Editing a nanobody against biotin carboxyl carrier protein

The target, biotin carboxyl carrier protein from Bacillales: MRESILPIYSPCFGKVENILVNETSRIYEWEKLFLIREKNGTVNEITVGISGLIASLEVNENQNVTPNTVLFKIKEDLFITGSD

The starting nanobody: QVQLVESGGGSVQAGGSLRLSCAASGVTSSPISMGWFRQAPGKQREFVAAIDLRTGGTYYADSVKGRFTITRDNAKNTMYLQMDSLKPEDTAVYYCNAVYLGERGLPYHYWGQGTQVTVSS

In silico complex, binder last:
């Protein structure tokens, strides 16, 4: 019976090159969500191992981000898979 | 349970220097980044400097570029902020930050207790 909105922070420094989801999106585990171009030119494909409904997008394309920047907020699906 | 312990804060006259240290303990894994933030009275916490531990890249707020240098000790899980040419505007509580990548690829943030830096004119 837990309902919470979880903020998801950027795992890297860079600039948001693409946002691959919108505010009404349902996302699935390890789906590509953002492309962030790092200082060295590498494009980091942002994925997370959670599923749920996006509550809000917190960044725009071309925005500079750091690991202290929230990319989006999500209402996480809850799964119970046994003892693990 | 990561513990971050800052040291090196204090009072100094404008133009002076201080060196802050941040030691991380309590985990076996390495952070993906470490950095410094500061908060002056009546203001929001702001970014100062960071090091990306995956790439070695360093990042600085415009207000400190050329005056502050962030480094990491290869032998220890310790980060330093060398602060030169200090100005009264640098007066703030300085917080060490470390970011770890946890389960399911989620970043976790840890913060130190803060260390006061006071720069008088």
């Amino acid at each position: 019976m837990r309902e919470s909105i979880l903020p998801i922070y950027s795992p890297c420094f860079g600039k948001v090159e693409n946002i691959l989801v919108n505010e009404t999106s349902r996302i699935y585990e390890w789906e590509k969500l953002f492309l962030i171009r790092e200082k060295n030119g590498t494009v980091n494909e942002i994925t997370v191992g959670i599923s749920g409904l996006i509550a809000s997008l917190e960044v725009n394309e071309n925005q500079n981000v750091t690991p202290n920047t929230v990319l989006f907020k999500i209402k996480e699906d809850l799964f119970i898979t046994g003892s693990d | 349970q990561v513990q971050l312990v800052e040291s090196g804060g204090g009072s100094v006259q404008a133009g002076g220097s201080l060196r802050l240290s941040c030691a991380a303990s309590g985990v076996t894994s390495s952070p993906i980044s470490m950095g410094w933030f500061r908060q002056a009275p009546g203001k929001q916490r702001e970014f100062v400097a960071a090091i990306d531990l995956r790439t070695g890249g360093t990042y600085y707020a415009d207000s400190v570029k050329g005056r502050f240098t962030i480094t990491r000790d290869n032998a220890k899980n310790t980060m330093y902020l060398q602060m030169d040419s200090l100005k009264p505007e640098d007066t703030a509580v300085y917080y060490c930050n470390a970011v770890y990548l946890g389960e399911r690829g989620l970043p976790y943030h840890y913060w130190g207790q803060g260390t006061q830096v006071t720069v008088s004119s």

The site consists mostly of loops. The target's Phe13 meets the binder's Ser33 in CDR1 and Ala50, Asp52 and Tyr59 in CDR2, a loop that also reaches target Glu38 and Lys39. CDR3 covers a largely nonpolar target surface that includes Ile8, Tyr9, Pro11, Val48, Gly49, Ile50 and Pro67. Residues are numbered sequentially along each chain, without an antibody scheme.

All structures and outcomes here come from prediction, and none has been measured. Each mutant is made from and compared with the template, the best design so far, and its edits are kept only if it scores above that template.

1. Problem: How does the starting design respond to S33E/Y59W, in CDR1 and CDR2? Solution: The mutant scores far below it and has no reliable modelled pose. In the template, both binder residues rest against target Phe13, and Tyr59 also meets target Lys39. A charge beside that nonpolar ring, a bulkier aromatic side chain, or both may spoil the fit.

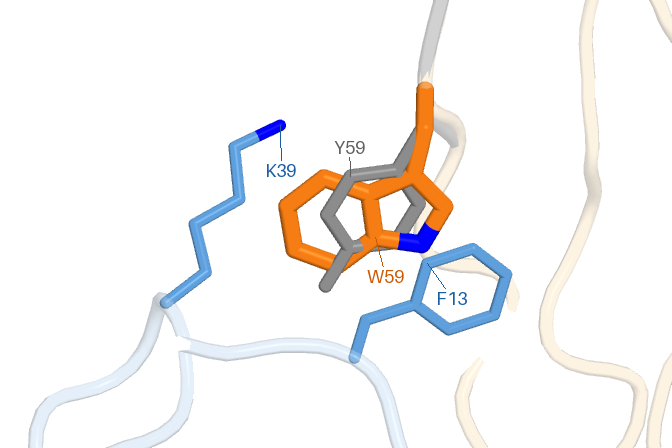
Y59W is overlaid on the template's pose near target Phe13 and Lys39, with the old side chain gray, the new one orange and target residues blue. Here and below, any dashes link polar atoms that lie close in one sampled model; the text follows the consensus of the predictions, so the two can differ.

2. Problem: What follows from D52F/T55E/L101I, in CDR2 and CDR3? Solution: The set is predicted to be strongly deleterious, leaving the binder's placement uncertain. Binder Asp52 lies against target Phe13 and near Glu38, while binder Thr55 and Leu101 only graze the target. Removing Asp52 should ease charge repulsion, but phenylalanine may not fit there, and Glu55 could put another acid beside target Glu38.

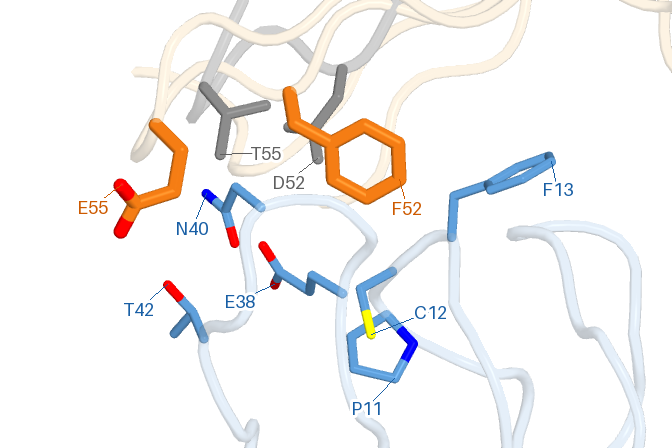
D52F/T55E is shown with target residues including Phe13, Glu38 and Asn40.

3. Problem: What does R54K/T55F do in CDR2? Solution: It is predicted to be neutral. Binder Arg54 forms a salt bridge with target Glu38, which Lys54 scarcely reaches, while the new Phe55 settles against that glutamate. Binder Thr58 also loses its backbone hydrogen bond to target Lys39. Either these polar links contribute little, or the added packing offsets their loss.

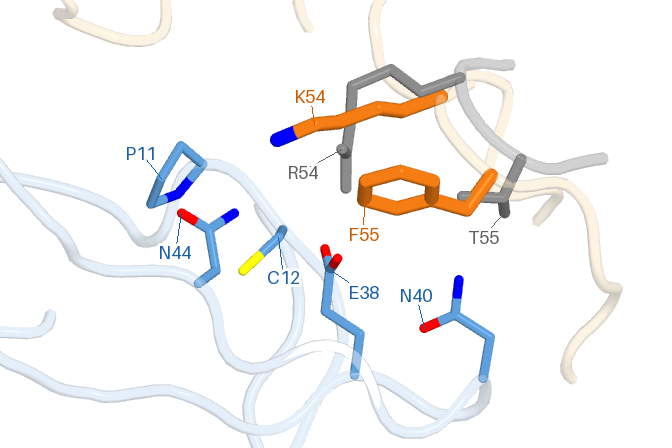
R54K/T55F appears with target residues including Glu38, Asn40 and Asn44.

4. Problem: How does G57D/Y108D, adding an acid each to CDR2 and CDR3, compare? Solution: It scores about level with the template. Neither original residue has a lasting target contact, and Asp108 makes none either. Binder Asp57 now leans on target Lys39, a reasonable charge match, but Thr58's hydrogen bond to that lysine disappears, so the effects may cancel.

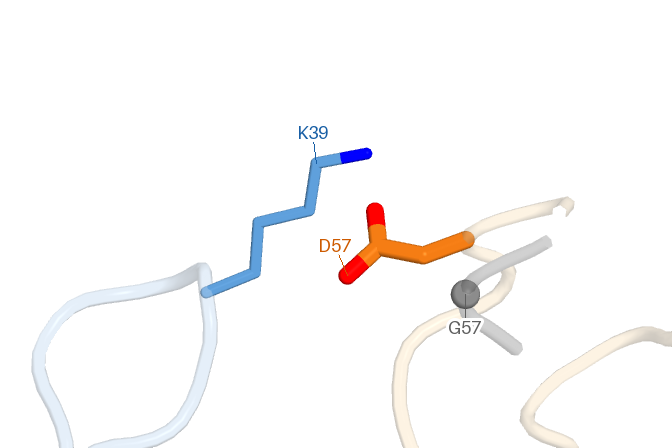
G57D is drawn beside target Lys39.

5. Problem: What is the effect of I32T/R54G/R104Y, one edit in each CDR? Solution: This mutant scores far below the template, and no dependable complex emerges. The edits remove Ile32's nonpolar side chain from target Pro11, along with the arginines that pair with target Glu38 and Glu76. Glycine may also loosen CDR2. The loss cannot be assigned to any single edit.

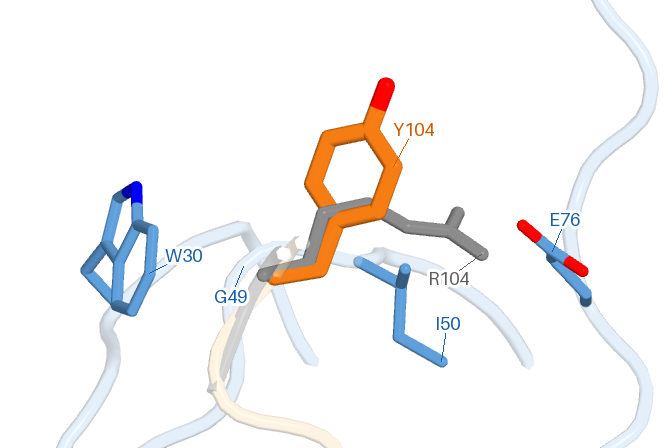
R104Y is shown among target Trp30, Gly49, Ile50 and Glu76.

6. Problem: Where does S33T/R54G/L106P, again spanning the three CDRs, stand? Solution: It scores far below the template, without a settled pose. Binder Leu106 normally nestles among target Ile8, Val48 and Ile50, and proline would shorten its reach and constrain the loop. Threonine's extra methyl beside target Phe13 and the loss of Arg54's salt bridge could also contribute.

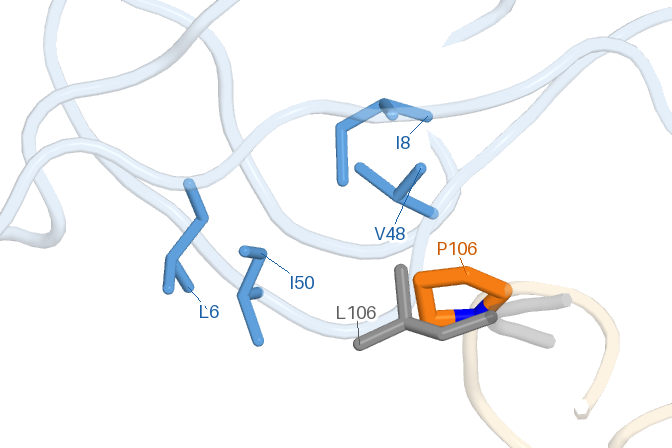
L106P appears with target Leu6, Ile8, Val48 and Ile50.

7. Problem: What happens with Y59E/L106K, in CDR2 and CDR3? Solution: The pair is predicted to be highly deleterious, and the binder cannot be placed with confidence. Tyr59 covers target Phe13 in the template, and Leu106 lies in the target's aliphatic patch. Burying a charge at either place would mean stripping away its water, a plausible reason for the drop.

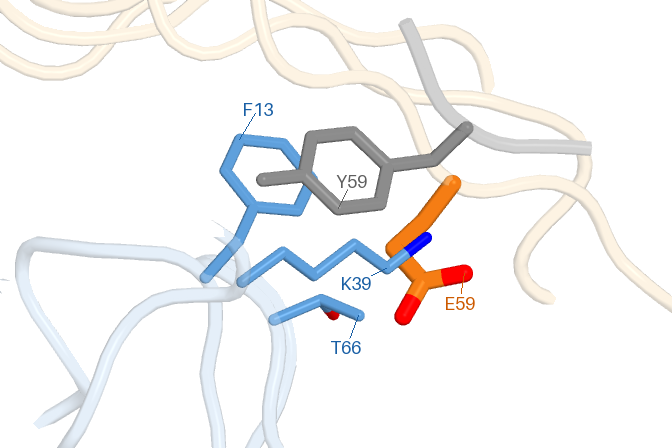
Y59E is drawn with target Phe13, Lys39 and Thr66.

8. Problem: How does S33G/Y59D, in CDR1 and CDR2, fare? Solution: It scores far below the template and yields no trustworthy pose. Both original side chains touch target Phe13. Glycine offers no side chain and aspartate is short and charged, so the ring probably loses much of its cover, whatever attraction target Lys39 might have for the acid.

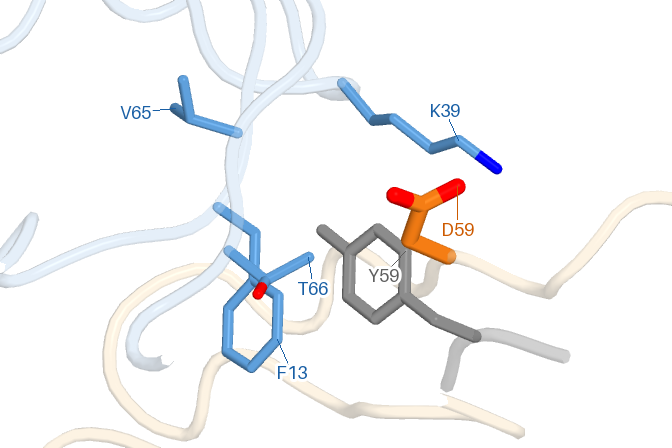
Y59D is shown near target Phe13, Lys39, Val65 and Thr66.

9. Problem: What comes of A50L/R54G/Y59F, all within CDR2? Solution: The mutant scores below the template. Binder Leu50 keeps alanine's contact with target Phe13 and adds Thr66, while Phe59 stays on the ring but leaves target Lys39. The salt bridge to target Glu38 and Thr58's hydrogen bond both vanish. These losses seem to outweigh any gain, even though binder Asp52 no longer sits near the like charge of Glu38.

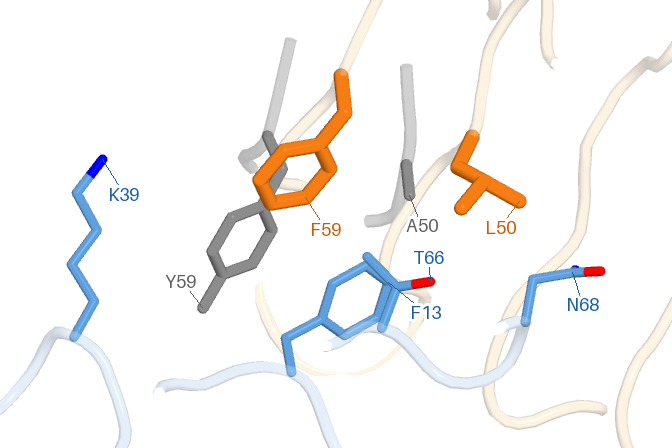
A50L/Y59F appears with target Phe13, Lys39, Thr66 and Asn68.

10. Problem: How is D52T/R104S/L106I, in CDR2 and CDR3, predicted to behave? Solution: It is predicted to be strongly deleterious, with the complex left unresolved. Serine cannot reproduce Arg104's long reach to target Ile50 and Glu76. Threonine and isoleucine branch close to the backbone, which might disturb the fit at target Phe13 and the aliphatic patch, respectively. Their separate effects are unknown.

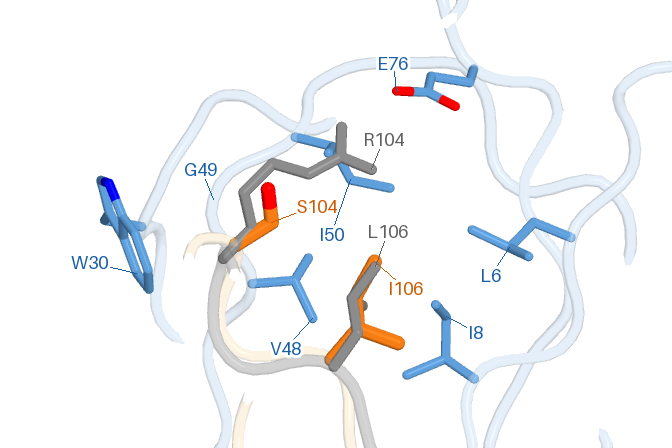
R104S/L106I is shown with target residues including Ile8, Val48, Gly49, Ile50 and Glu76.

11. Problem: What does Y59F/G105S/H109T, in CDR2 and CDR3, bring? Solution: The result scores below the template. Phe59 keeps tyrosine's contacts, Ser105 firms up a faint contact with target Trp30, and binder Trp111 gains one with target Asn68. However, Thr109 loses histidine's hydrogen bond to the backbone of target Pro67 and its packing against Asn68. That is a likely cost, though the missing Tyr59 hydroxyl may matter too.

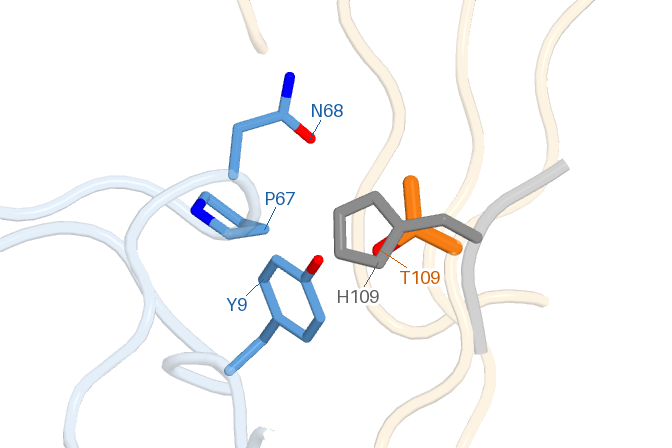
H109T is drawn beside target Tyr9, Pro67 and Asn68.

12. Problem: How does T58P/R104Y/P107L, in CDR2 and CDR3, compare? Solution: It scores far above the template and takes its place. Leu107 keeps proline's contacts with target Tyr9 and Pro11 and extends to Pro67, which binder Ile32 now also touches. Tyr104 preserves the backbone-to-backbone hydrogen bond with target Gly49 but gives up arginine's contacts with Ile50 and Glu76. Pro58 loses the hydrogen bond to target Lys39, and binder Leu106 shifts from target Val48 to Leu6. Fuller nonpolar packing may explain the gain, although no edit is tested alone.

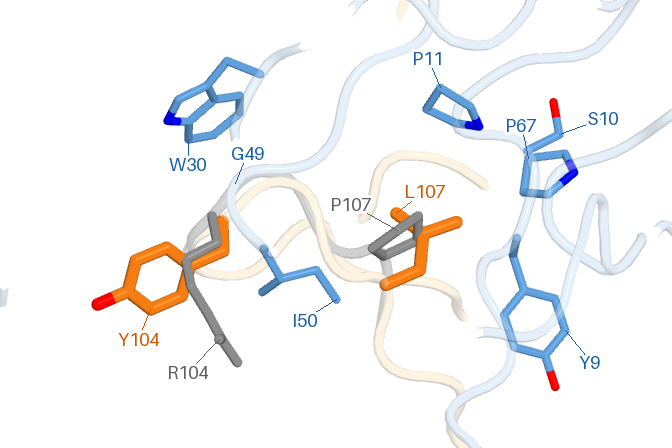
R104Y/P107L appears with target residues including Tyr9, Pro11, Gly49 and Pro67.

13. Problem: What follows from L106P/L107G, at adjacent CDR3 positions? Solution: The mutant scores far below the new template, and its position on the target is uncertain. Binder Leu106 had touched target Leu6, and Leu107 had spanned target Tyr9, Pro11 and Pro67. A proline and a glycine offer much less nonpolar surface and could also reshape the loop.

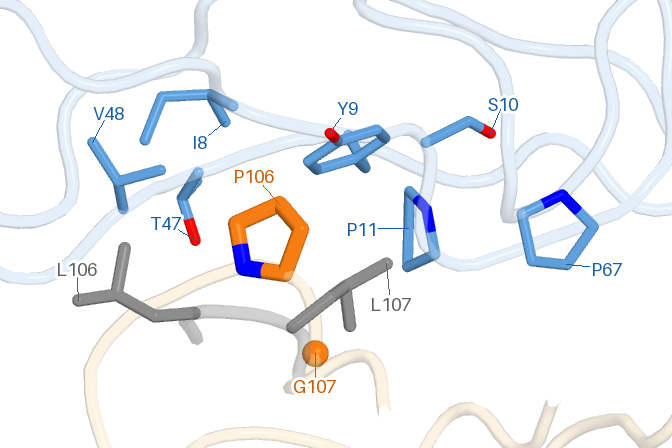
L106P/L107G is shown with target residues including Ile8, Tyr9, Pro11, Val48 and Pro67.

14. Problem: What is the effect of S30T/M34G/Y100F, in CDR1 and CDR3? Solution: Together the edits are predicted to be neutral. None of these binder positions holds a persistent target contact before or after, which fits the outcome. Methionine at this position usually points into a nanobody's core, so the result should not be read as evidence that glycine leaves folding unharmed.

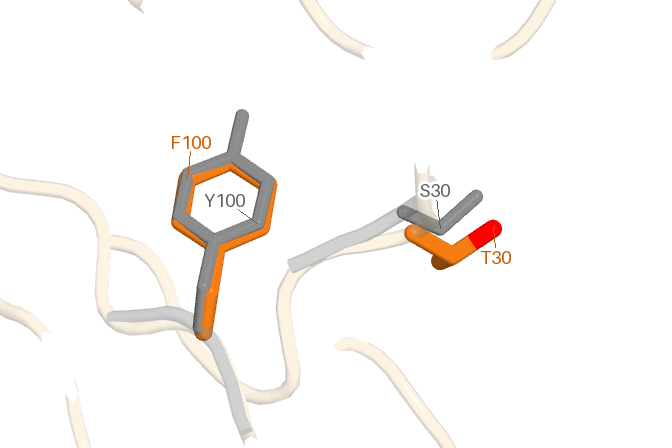
S30T/Y100F is shown with no target residue close enough to draw.

15. Problem: Where does R54G/Y100F/L107G, in CDR2 and CDR3, stand? Solution: It scores far below the template, with no convincing docked arrangement. The glycines remove the salt bridge to target Glu38 and the leucine lying across target Tyr9, Pro11 and Pro67. Since Y100F is tolerated in mutant 14, the glycines are the likelier cause, through lost contacts or added flexibility.

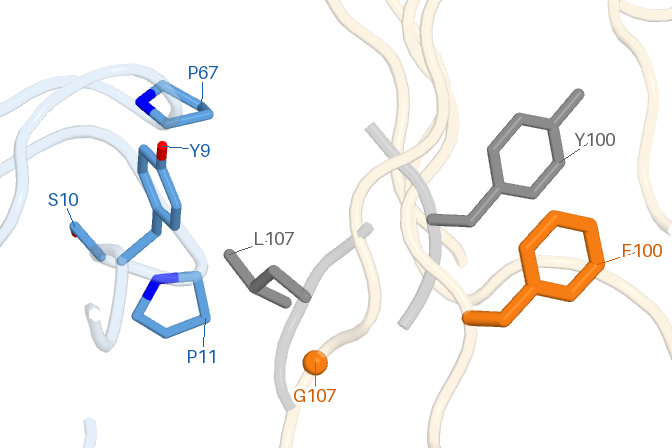
Y100F/L107G is drawn with target Tyr9, Ser10, Pro11 and Pro67.

16. Problem: What happens with G57D/Y108E, in CDR2 and CDR3? Solution: The pair is predicted to be beneficial, and this mutant becomes the template. Neither position had a steady target contact; now Asp57 just brushes target Lys39, and Glu108 still has none. Elsewhere, binder Leu106 gains target Val48 and Ile50, while Tyr59 leaves Lys39. The edited residues' own contacts do not explain the gain, which may be indirect. The similar, neutral mutant 4 differs in both its template and the acid at position 108.

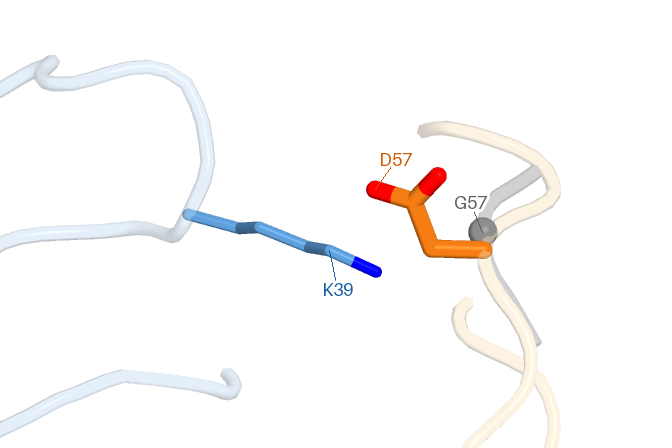
G57D appears next to target Lys39.

17. Problem: How does Y59G/Y104W/H109I, in CDR2 and CDR3, fare? Solution: It scores far below the template. Gly59 abandons tyrosine's contact with target Phe13. Trp104 keeps the backbone bond to target Gly49 but misses Ile50, which Tyr104 reaches in this template. Ile109 still touches target Tyr9, yet its side chain cannot make histidine's hydrogen bond to target Pro67. Any of these losses could contribute.

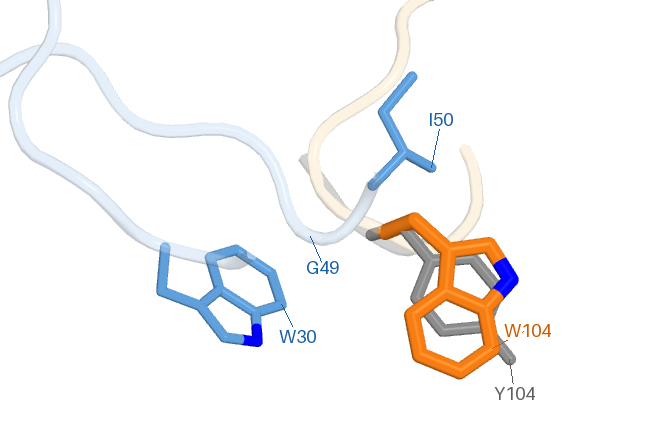
Y104W is shown with target Trp30, Gly49 and Ile50.

The best design overall is mutant 16, which carries G57D/T58P/R104Y/P107L/Y108E. It scores far above the starting nanobody, and its interface is predicted with confidence.

Its sequence: QVQLVESGGGSVQAGGSLRLSCAASGVTSSPISMGWFRQAPGKQREFVAAIDLRTGDPYYADSVKGRFTITRDNAKNTMYLQMDSLKPEDTAVYYCNAVYLGEYGLLEHYWGQGTQVTVSS

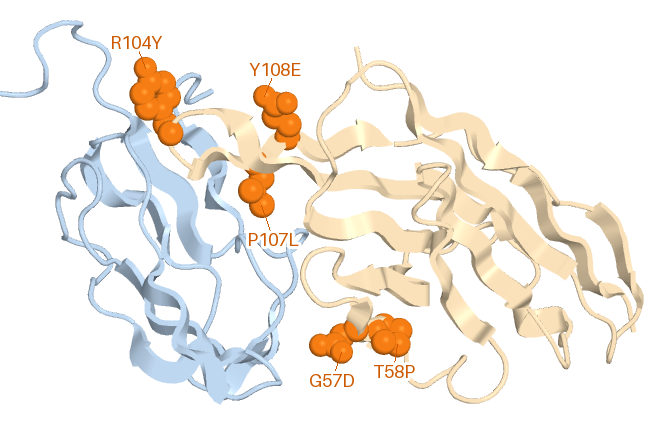
The whole final complex is shown with the target pale blue, the binder pale orange and the side chains that differ from the start as orange spheres.

What does this target want from a binder? The predictions favor a CDR3 that spreads nonpolar side chains across the site: Leu106 on target Leu6, Val48 and Ile50, and Leu107 on target Tyr9, Pro11 and Pro67, supported by binder Ile32 and Val99. Hydrogen bonds accompany this packing, from the Tyr104 backbone to target Gly49, from His109 to the backbone of target Pro67, and from Asn97 to target Asn68, which framework Phe37 also touches. Position 104 does not appear to need a positive charge.

Around target Phe13, the predictions favor the binder's compact Ser33, Ala50 and Asp52 together with aromatic Tyr59. Binder Arg54 pairs with target Glu38; lysine there is tolerated alongside T55F, whereas every mutant with Gly54 scores lower. The peripheral binder positions 57 and 108 accept acids, and position 58 accepts proline.

Because every mutant combines edits, advice about single positions remains an inference. With that limit, the predictions argue against replacing binder Tyr59, Leu106 or His109, shrinking Leu107 to glycine, or adding charge against target Phe13 and the aliphatic patch.